The target was a DUF3221 domain-containing protein from Bacillaceae.

Target sequence: MKKYLIFSFILFFLLPTGCSVKGEYDIKGTVMEVESSSILVEDEKLGLIWLSLPDGTDGRDFEKGQSVTVWTDGKVRESYPLQGTALNIEIIK

Starting antibody Fv, with each chain numbered sequentially: VH: QVQLQQSGPRLVRPSQTLSLTCAISGDSNSSSPAYQSWIRQSPSRGLEWLGRTGSFSSENNKYAVSVESRITVNPDTSRNQFTLQLNSVTPEDTALYYCARVLFPSPDIPPQEYWGQGTLVTVSS VL: QSALTQPASVSGSPGQSITISCTGTSSDVGGYLRVHWYQQHPDKAPKVLLYEASERASGVSSRFSGSKSGNTASLTISGLQAEDQADYHCQSRPGNNKYVFGGGTKLTVL

Predicted structure:
Amino acid sequence: MKKYLIFSFILFFLLPTGCSVKGEYDIKGTVMEVESSSILVEDEKLGLIWLSLPDGTDGRDFEKGQSVTVWTDGKVRESYPLQGTALNIEIIK
Amino acid sequence: QVQLQQSGPRLVRPSQTLSLTCAISGDSNSSSPAYQSWIRQSPSRGLEWLGRTGSFSSENNKYAVSVESRITVNPDTSRNQFTLQLNSVTPEDTALYYCARVLFPSPDIPPQEYWGQGTLVTVSS
Amino acid sequence: QSALTQPASVSGSPGQSITISCTGTSSDVGGYLRVHWYQQHPDKAPKVLLYEASERASGVSSRFSGSKSGNTASLTISGLQAEDQADYHCQSRPGNNKYVFGGGTKLTVL
């Protein structure tokens, strides 16, 4: 909601992209499994989803039990588990 | 080959706790993420999913609303088994109880699902 | 919690095809491929036939096929055989929430 009021400090321009990184994550959950090119996350609402990782990200740098927020391309294969593509992942303490 | 072997009492009195155990054998990948579930079956209600736990922890257990105040499902990875406890049973809990395990090995391998043999539990005085 | 709707019974003759329906809502069957089909012979545990609406489990004959349209999933058995006489159950696993079975369908092979 408040995207324009924050800019009232100093902003001339500096607008975030439409692929928002803040406040608009698609998935929030616990890492259940890691592989080199994907991680399995359990989201409270979606359940289990395998997320393929962006180039340069190694899933083995994550650990089972970590909490993460994930931004996706919005496309989900409706398999069991679900399958999708992560664009960005942040670890939550 | 994975096999699930159930054990526990066949007769339980009203108000007592029903306790069942499901032992897993033949699982060469015991570290794979899995859901472990209990399901029961009766003539009046058919198949009824009761709840589940994961292989590693009970942090994200889910239970059916109909039993959620009375049920606990726990993993026991040290004995390669998982358990059901259903408190305060009544004759309405008489049913054939099954355990089931679903493995999620990788994005390229479909989930693998195994069921126990079933345990008929009668709740009666 | 609502059970998924299945016909109570269906019947067919050997060699024929039959279809068993499983109807839910947009929040379960309609919203997810996570519809599974189980075959249960008398005094036996259910065995998975299809997962994800149409994917056959290992060792399941190609005579069993599945589809989903809107809020209804369908199991089709072609080339009906006497051994197909059993109860058939559908299940939906919507989201990370409750799993729901259908009421079951008894298939009689005449």

All structures and outcomes here were computed, and none was checked by experiment.

## Round 1: heavy F104S

Heavy F104 in CDR-H3 lay against target L48, Y80 and P81. With serine in its place, predicted affinity decreased sharply, and the starting design remained the incumbent. No reliable binding mode emerged, probably because serine was too small and polar to cover this hydrophobic patch.

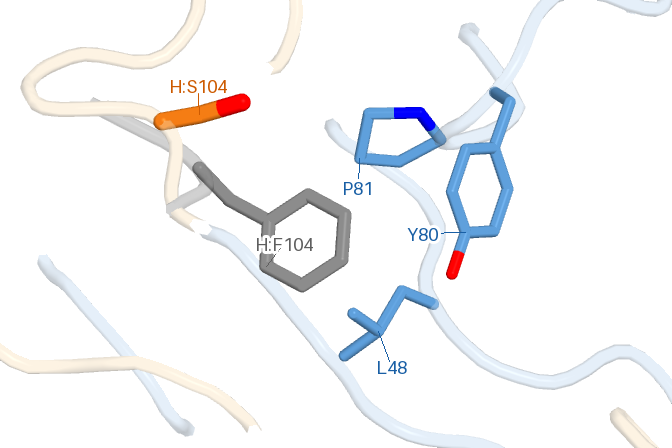
Heavy F104S laid onto the earlier pose, with the old side chain gray, the new one orange, and target L48, Y80 and P81 blue. Only one of the repeated predictions is pictured each time, with dashes for its possible hydrogen bonds; some don't hold up in repeat predictions, and the text doesn't count them.

## Round 2: light N96H

Light N96 in CDR-L3 only grazed target E44. Histidine left predicted affinity about level and was not kept. The ring rested on target E44 and K45, and heavy S55 met target M32, but heavy N60 lost its hydrogen bond to target E42. The gains and loss may have cancelled.

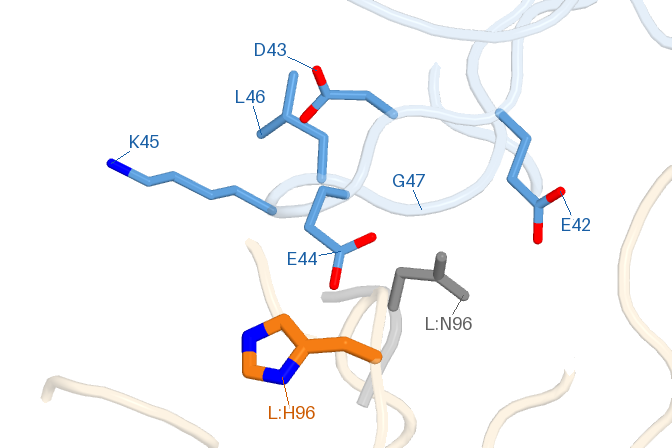
Light N96H beside the target stretch from E42 to G47.

## Round 3: heavy F104Y

This substitution added a hydroxyl to the ring that contacted target L48, Y80 and P81. It was expected to hurt badly and was dropped. The antibody could not be placed with confidence, suggesting that the patch had no room or hydrogen-bonding partner for the hydroxyl.

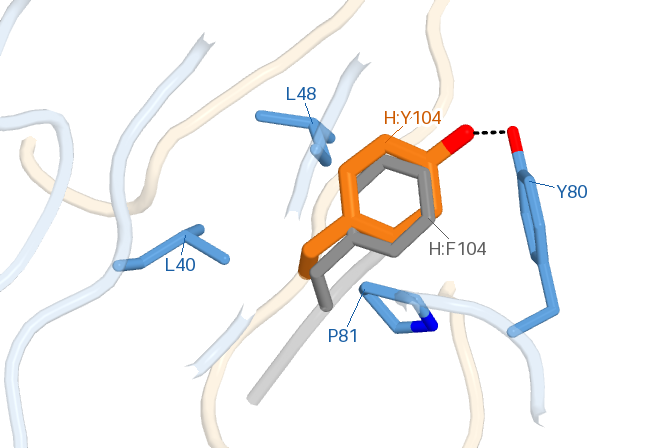
Heavy F104Y with target L40, L48, Y80 and P81.

## Round 4: light E52F

Light E52 in CDR-L2 sat against target S79 and Y80. Phenylalanine was roughly equal by the score, so glutamate stayed. The ring also reached target E78 and L82, and light Y32 met target V76, while the bond from heavy N60 to target E42 disappeared. Broader packing alone was apparently not enough.

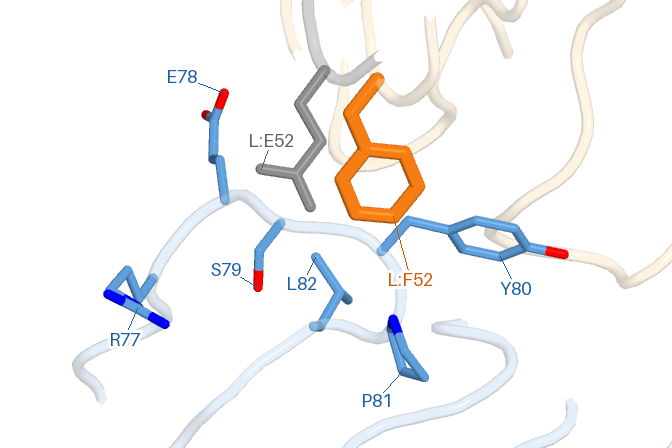
Light E52F beside the target stretch from R77 to L82.

## Round 5: heavy F104L

Leucine replaced the phenylalanine facing target L48, Y80 and P81, keeping the position hydrophobic. The substitution was predicted to destabilize the complex severely and was discarded. Again no dependable pose formed. Together with serine and tyrosine, this pointed to a need for phenylalanine's particular flat, nonpolar shape.

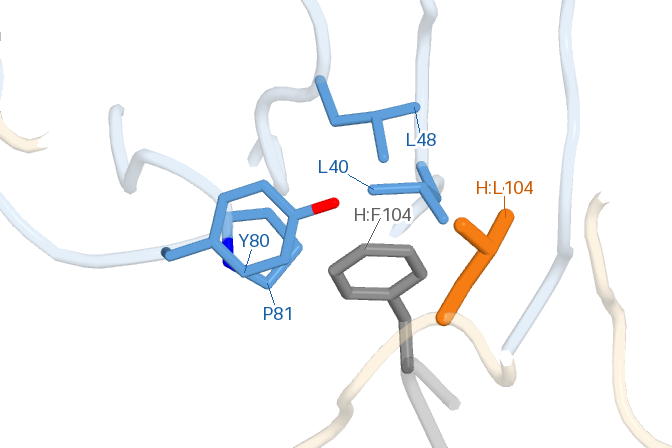
Heavy F104L with target L40, L48, Y80 and P81.

## Round 6: light E52K

Lysine reversed the charge of the glutamate next to target S79 and Y80. Predicted affinity decreased steeply, and the incumbent stood. With no trustworthy pose, the contacts could not explain why, though a flexible cation evidently gained no net advantage from the nearby acidic target E78.

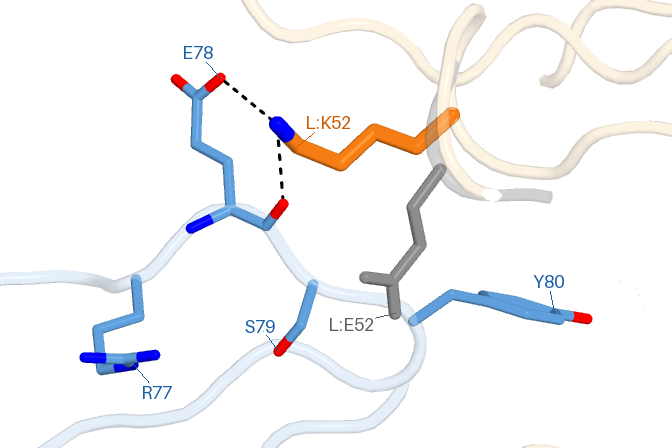
Light E52K with target R77, E78, S79 and Y80.

## Round 7: heavy P33R

Heavy P33 in CDR-H1 nestled against target E33 and L40. Arginine was far inferior by the score and was rejected. The model found no convincing arrangement, perhaps because the long side chain crowded a close fit or the loop needed proline's rigidity.

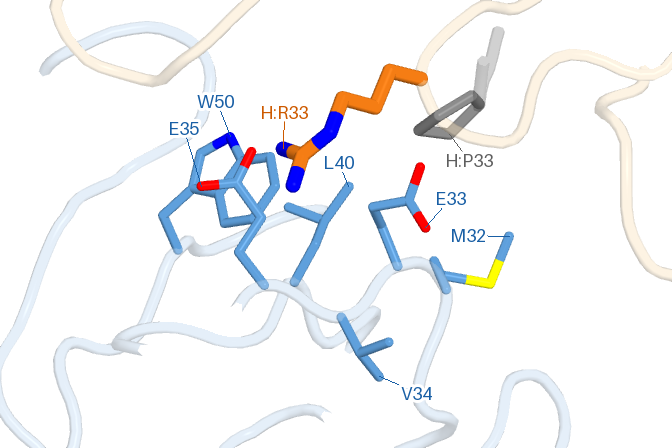
Heavy P33R laid onto the earlier pose, near target M32, E33, E35, L40 and W50.

## Round 8: heavy G54V

Heavy G54 in CDR-H2 had no consistent contact with the target. Valine there was expected to enhance affinity, and the variant became the incumbent. Its side chain leaned on target M32, plausibly burying nonpolar surface that glycine could not reach.

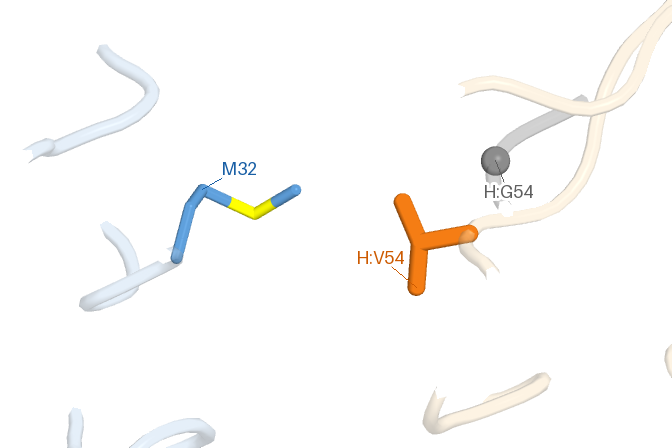
Heavy G54V with target M32.

## Round 9: heavy Y35F

Heavy Y35 in CDR-H1 hydrogen-bonded to target E42 and lay against both E42 and L48. Removing its hydroxyl made little difference to predicted affinity, and tyrosine was retained. Phenylalanine lost the bond but kept the packing and took over the target M32 contact from heavy V54. The hydroxyl therefore seemed dispensable.

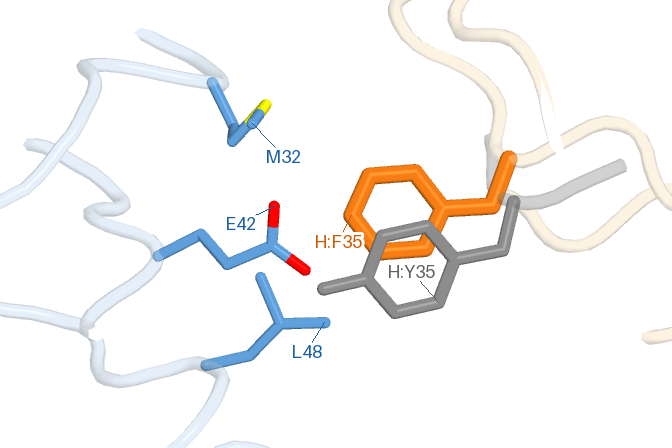
Heavy Y35F with target M32, E42 and L48.

## Round 10: heavy S32R

Heavy S32 in CDR-H1 just brushed target E33. Arginine was expected to reduce affinity and was not adopted. It found no lasting partner, despite the acid nearby. Heavy P105 gained contact with target Y80 and P81, but heavy P107 lost its backbone hydrogen bond to target Q83, so the cost may have come from a shift in CDR-H3.

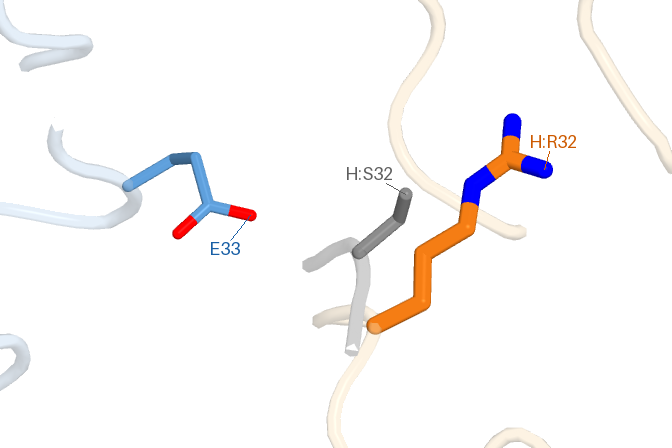
Heavy S32R with target E33.

## Round 11: heavy P33D

In the incumbent, heavy P33 touched target M32 and E33. Aspartate was predicted to destabilize the complex greatly, so proline stayed. The antibody took a different pose, with the aspartate making no stable target contact. Since both charges fared badly, proline's compact, rigid ring was probably what mattered.

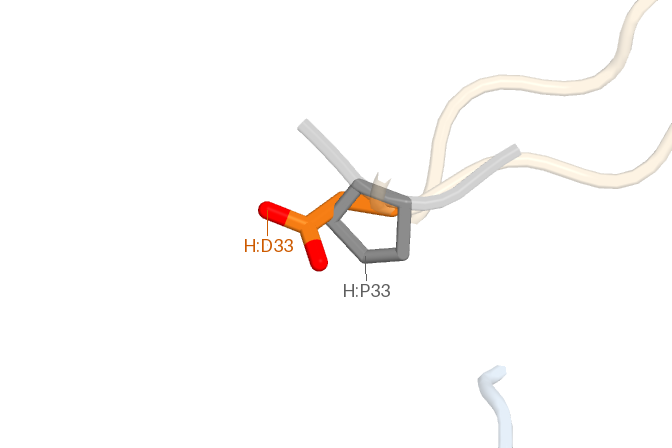
Heavy P33D, with the old binder laid onto the new pose and no target residue close enough to draw.

## Round 12: light L33D

Light L33 in CDR-L1 had touched target E78 in the starting design but had no regular partner in the incumbent. Aspartate was expected neither to help nor to hurt and was set aside. It did not engage the target either, which likely explained the tolerance.

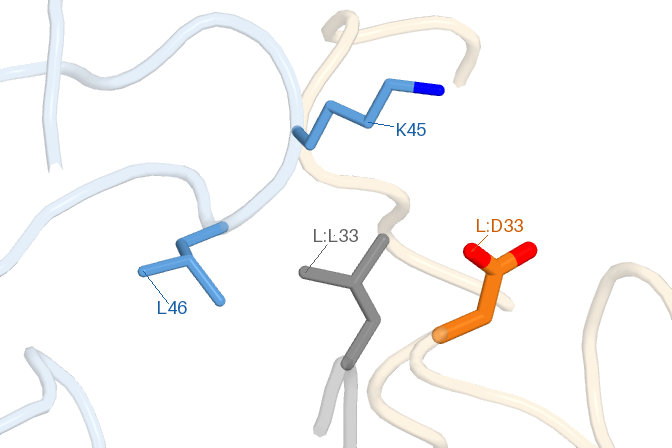
Light L33D with target K45 and L46.

## Round 13: light E52H

Histidine replaced the glutamate that still rested on target S79 and Y80. Predicted affinity increased, and the substitution joined heavy G54V in the incumbent. Histidine kept both contacts, reached target L82 and hydrogen-bonded to the backbone of target S79, although light Y32 left target L46. A ring able to hydrogen-bond probably offered what neither phenylalanine nor lysine could.

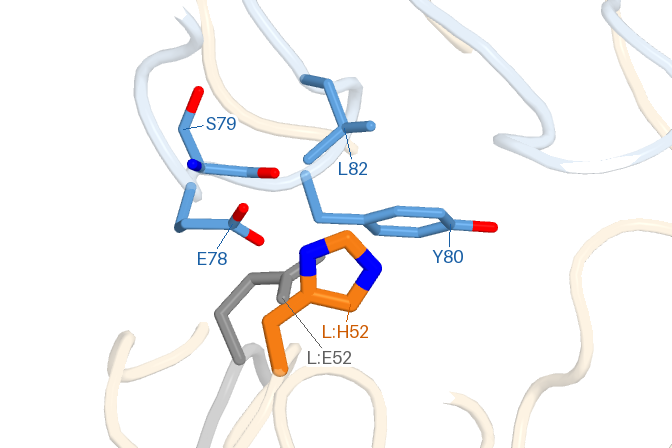
Light E52H with target E78, S79, Y80 and L82.

## Round 14: light N97R

Light N97 in CDR-L3 made only marginal contact with target E42. The arginine variant was inferior by the score and went no further. Light N96 gained contact with target E44, but the arginine itself held on to nothing. It may have been too long to sit well against this acidic stretch.

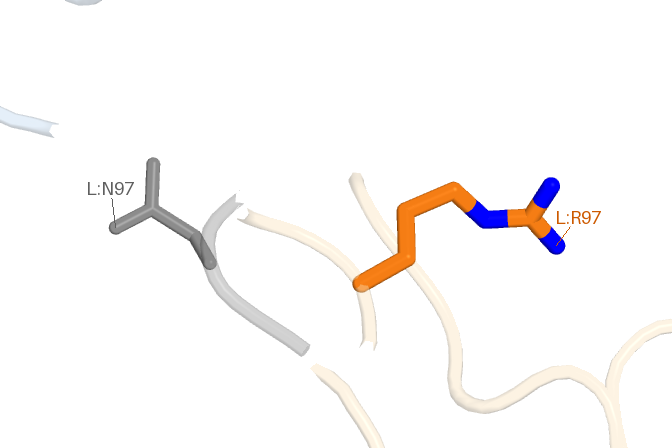
Light N97R, with the old binder laid onto the new pose and no target residue within drawing range.

## Round 15: light H36Q

Light H36 in CDR-L1 pressed against target Y80. Glutamine was expected to hurt, and histidine was kept. The new side chain scarcely reached Y80. Light R34 met target L46, and light N96 engaged target E42 and the D43 backbone, but these gains apparently did not make up for the lost contact between rings.

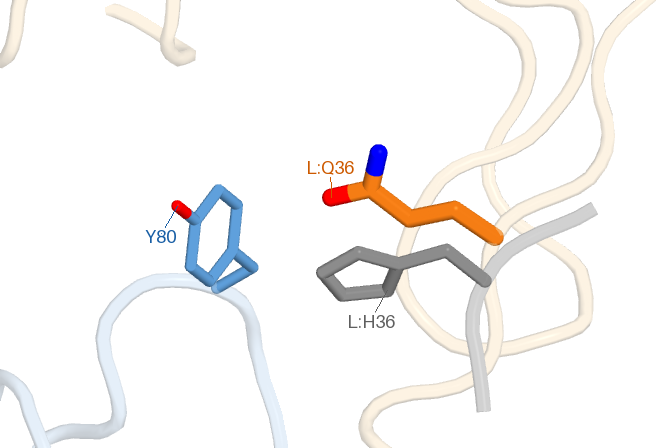
Light H36Q with target Y80.

## Round 16: light Y51F

Light Y51, a framework residue, also bordered target Y80. Changing it to phenylalanine caused a large decrease in predicted affinity, leaving the incumbent in place. The ring still touched Y80, and light Y32 and R34 both gained contact with target L46. The hydroxyl seemed to matter, but the contacts did not show why.

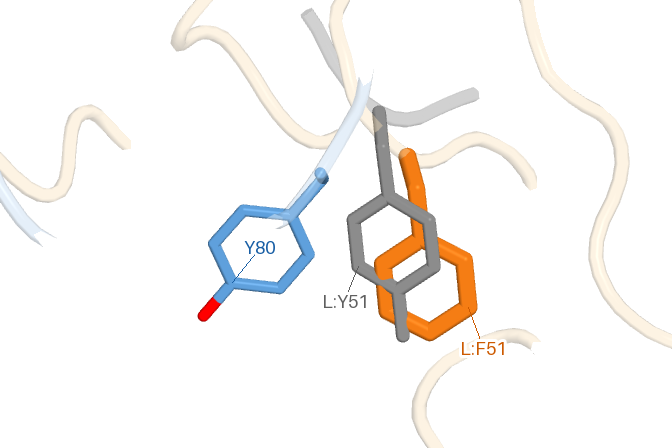
Light Y51F with target Y80.

## Round 17: heavy P107R

Heavy P107 in CDR-H3 sat on target W50 and made a backbone hydrogen bond to target Q83. Arginine was predicted to stabilize the complex and was carried into the incumbent. It lay along target W50 and Q83, hydrogen-bonded to target S52, and made a backbone hydrogen bond to target E35 in place of the one to Q83. Its long stem likely preserved the packing while its polar tip reached a new partner.

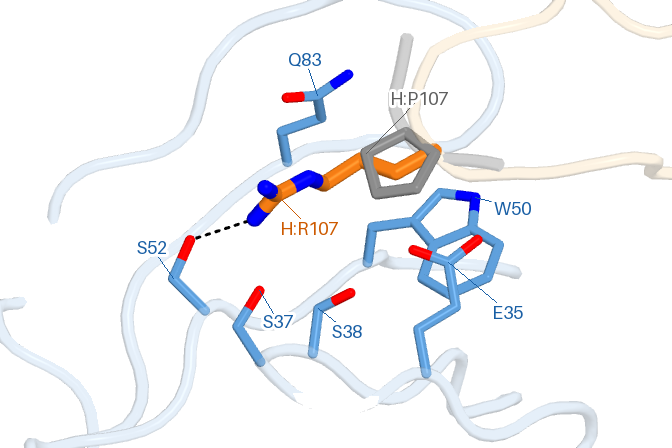
Heavy P107R with target E35, W50, S52 and Q83.

## Round 18: light R34N

Light R34 in CDR-L1 formed a salt bridge with target E78 and touched target L82. Asparagine was expected to reduce affinity and was not kept. It lost both contacts, presumably because it was short and uncharged. The salt bridge from heavy K62 to target E44 also vanished, as did hydrogen bonds from light R93 and N97 to the backbones of target K45 and D43, respectively.

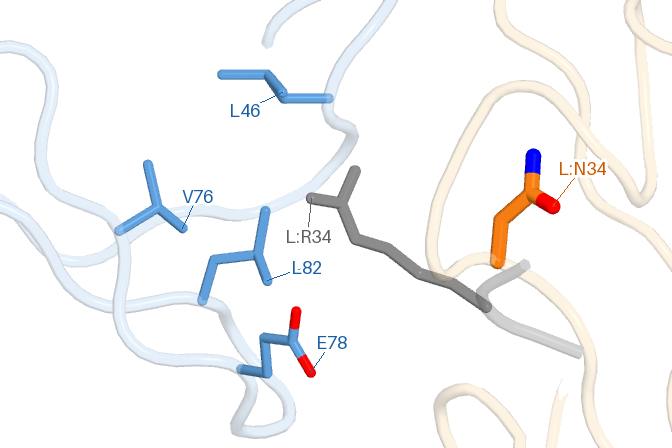
Light R34N with target L46, V76, E78 and L82.

## The final design

The best design combined heavy G54V, light E52H and heavy P107R. It was far superior to the start by the score, and its interface was predicted with confidence.

Final sequence: VH: QVQLQQSGPRLVRPSQTLSLTCAISGDSNSSSPAYQSWIRQSPSRGLEWLGRTVSFSSENNKYAVSVESRITVNPDTSRNQFTLQLNSVTPEDTALYYCARVLFPSRDIPPQEYWGQGTLVTVSS VL: QSALTQPASVSGSPGQSITISCTGTSSDVGGYLRVHWYQQHPDKAPKVLLYHASERASGVSSRFSGSKSGNTASLTISGLQAEDQADYHCQSRPGNNKYVFGGGTKLTVL

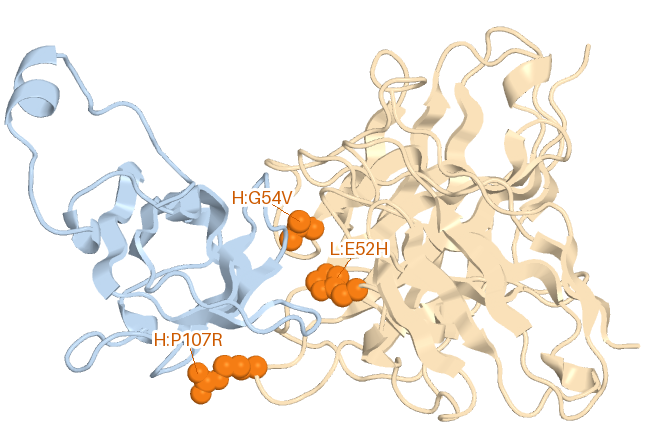
The final complex, with the target pale blue, the binder pale orange and the side chains that differ from the start as orange spheres.

## What the predictions favored

The predictions favored rings around target Y80 and its neighbors: phenylalanine at heavy 104, histidine at light 36, tyrosine at light 51, and a histidine at light 52 that could also bond to the target backbone. Near target M32, they preferred compact nonpolar residues, with proline at heavy 33 and valine at heavy 54.

Arginine was favored where it had a definite partner, at heavy 107 across target W50 to S52 and at light 34 against target E78. In the final model, heavy R52 and K62 also paired with target E42 and E44, though neither was varied.

The changes to avoid, by these predictions, were replacing heavy F104 even with similar residues, putting a charge at heavy 33 or lysine at light 52, and removing the light Y51 hydroxyl, the light H36 ring or the light R34 salt bridge. A nearby target acid was not sufficient reason to add arginine, which found no partner and lowered predicted affinity at both heavy 32 and light 97.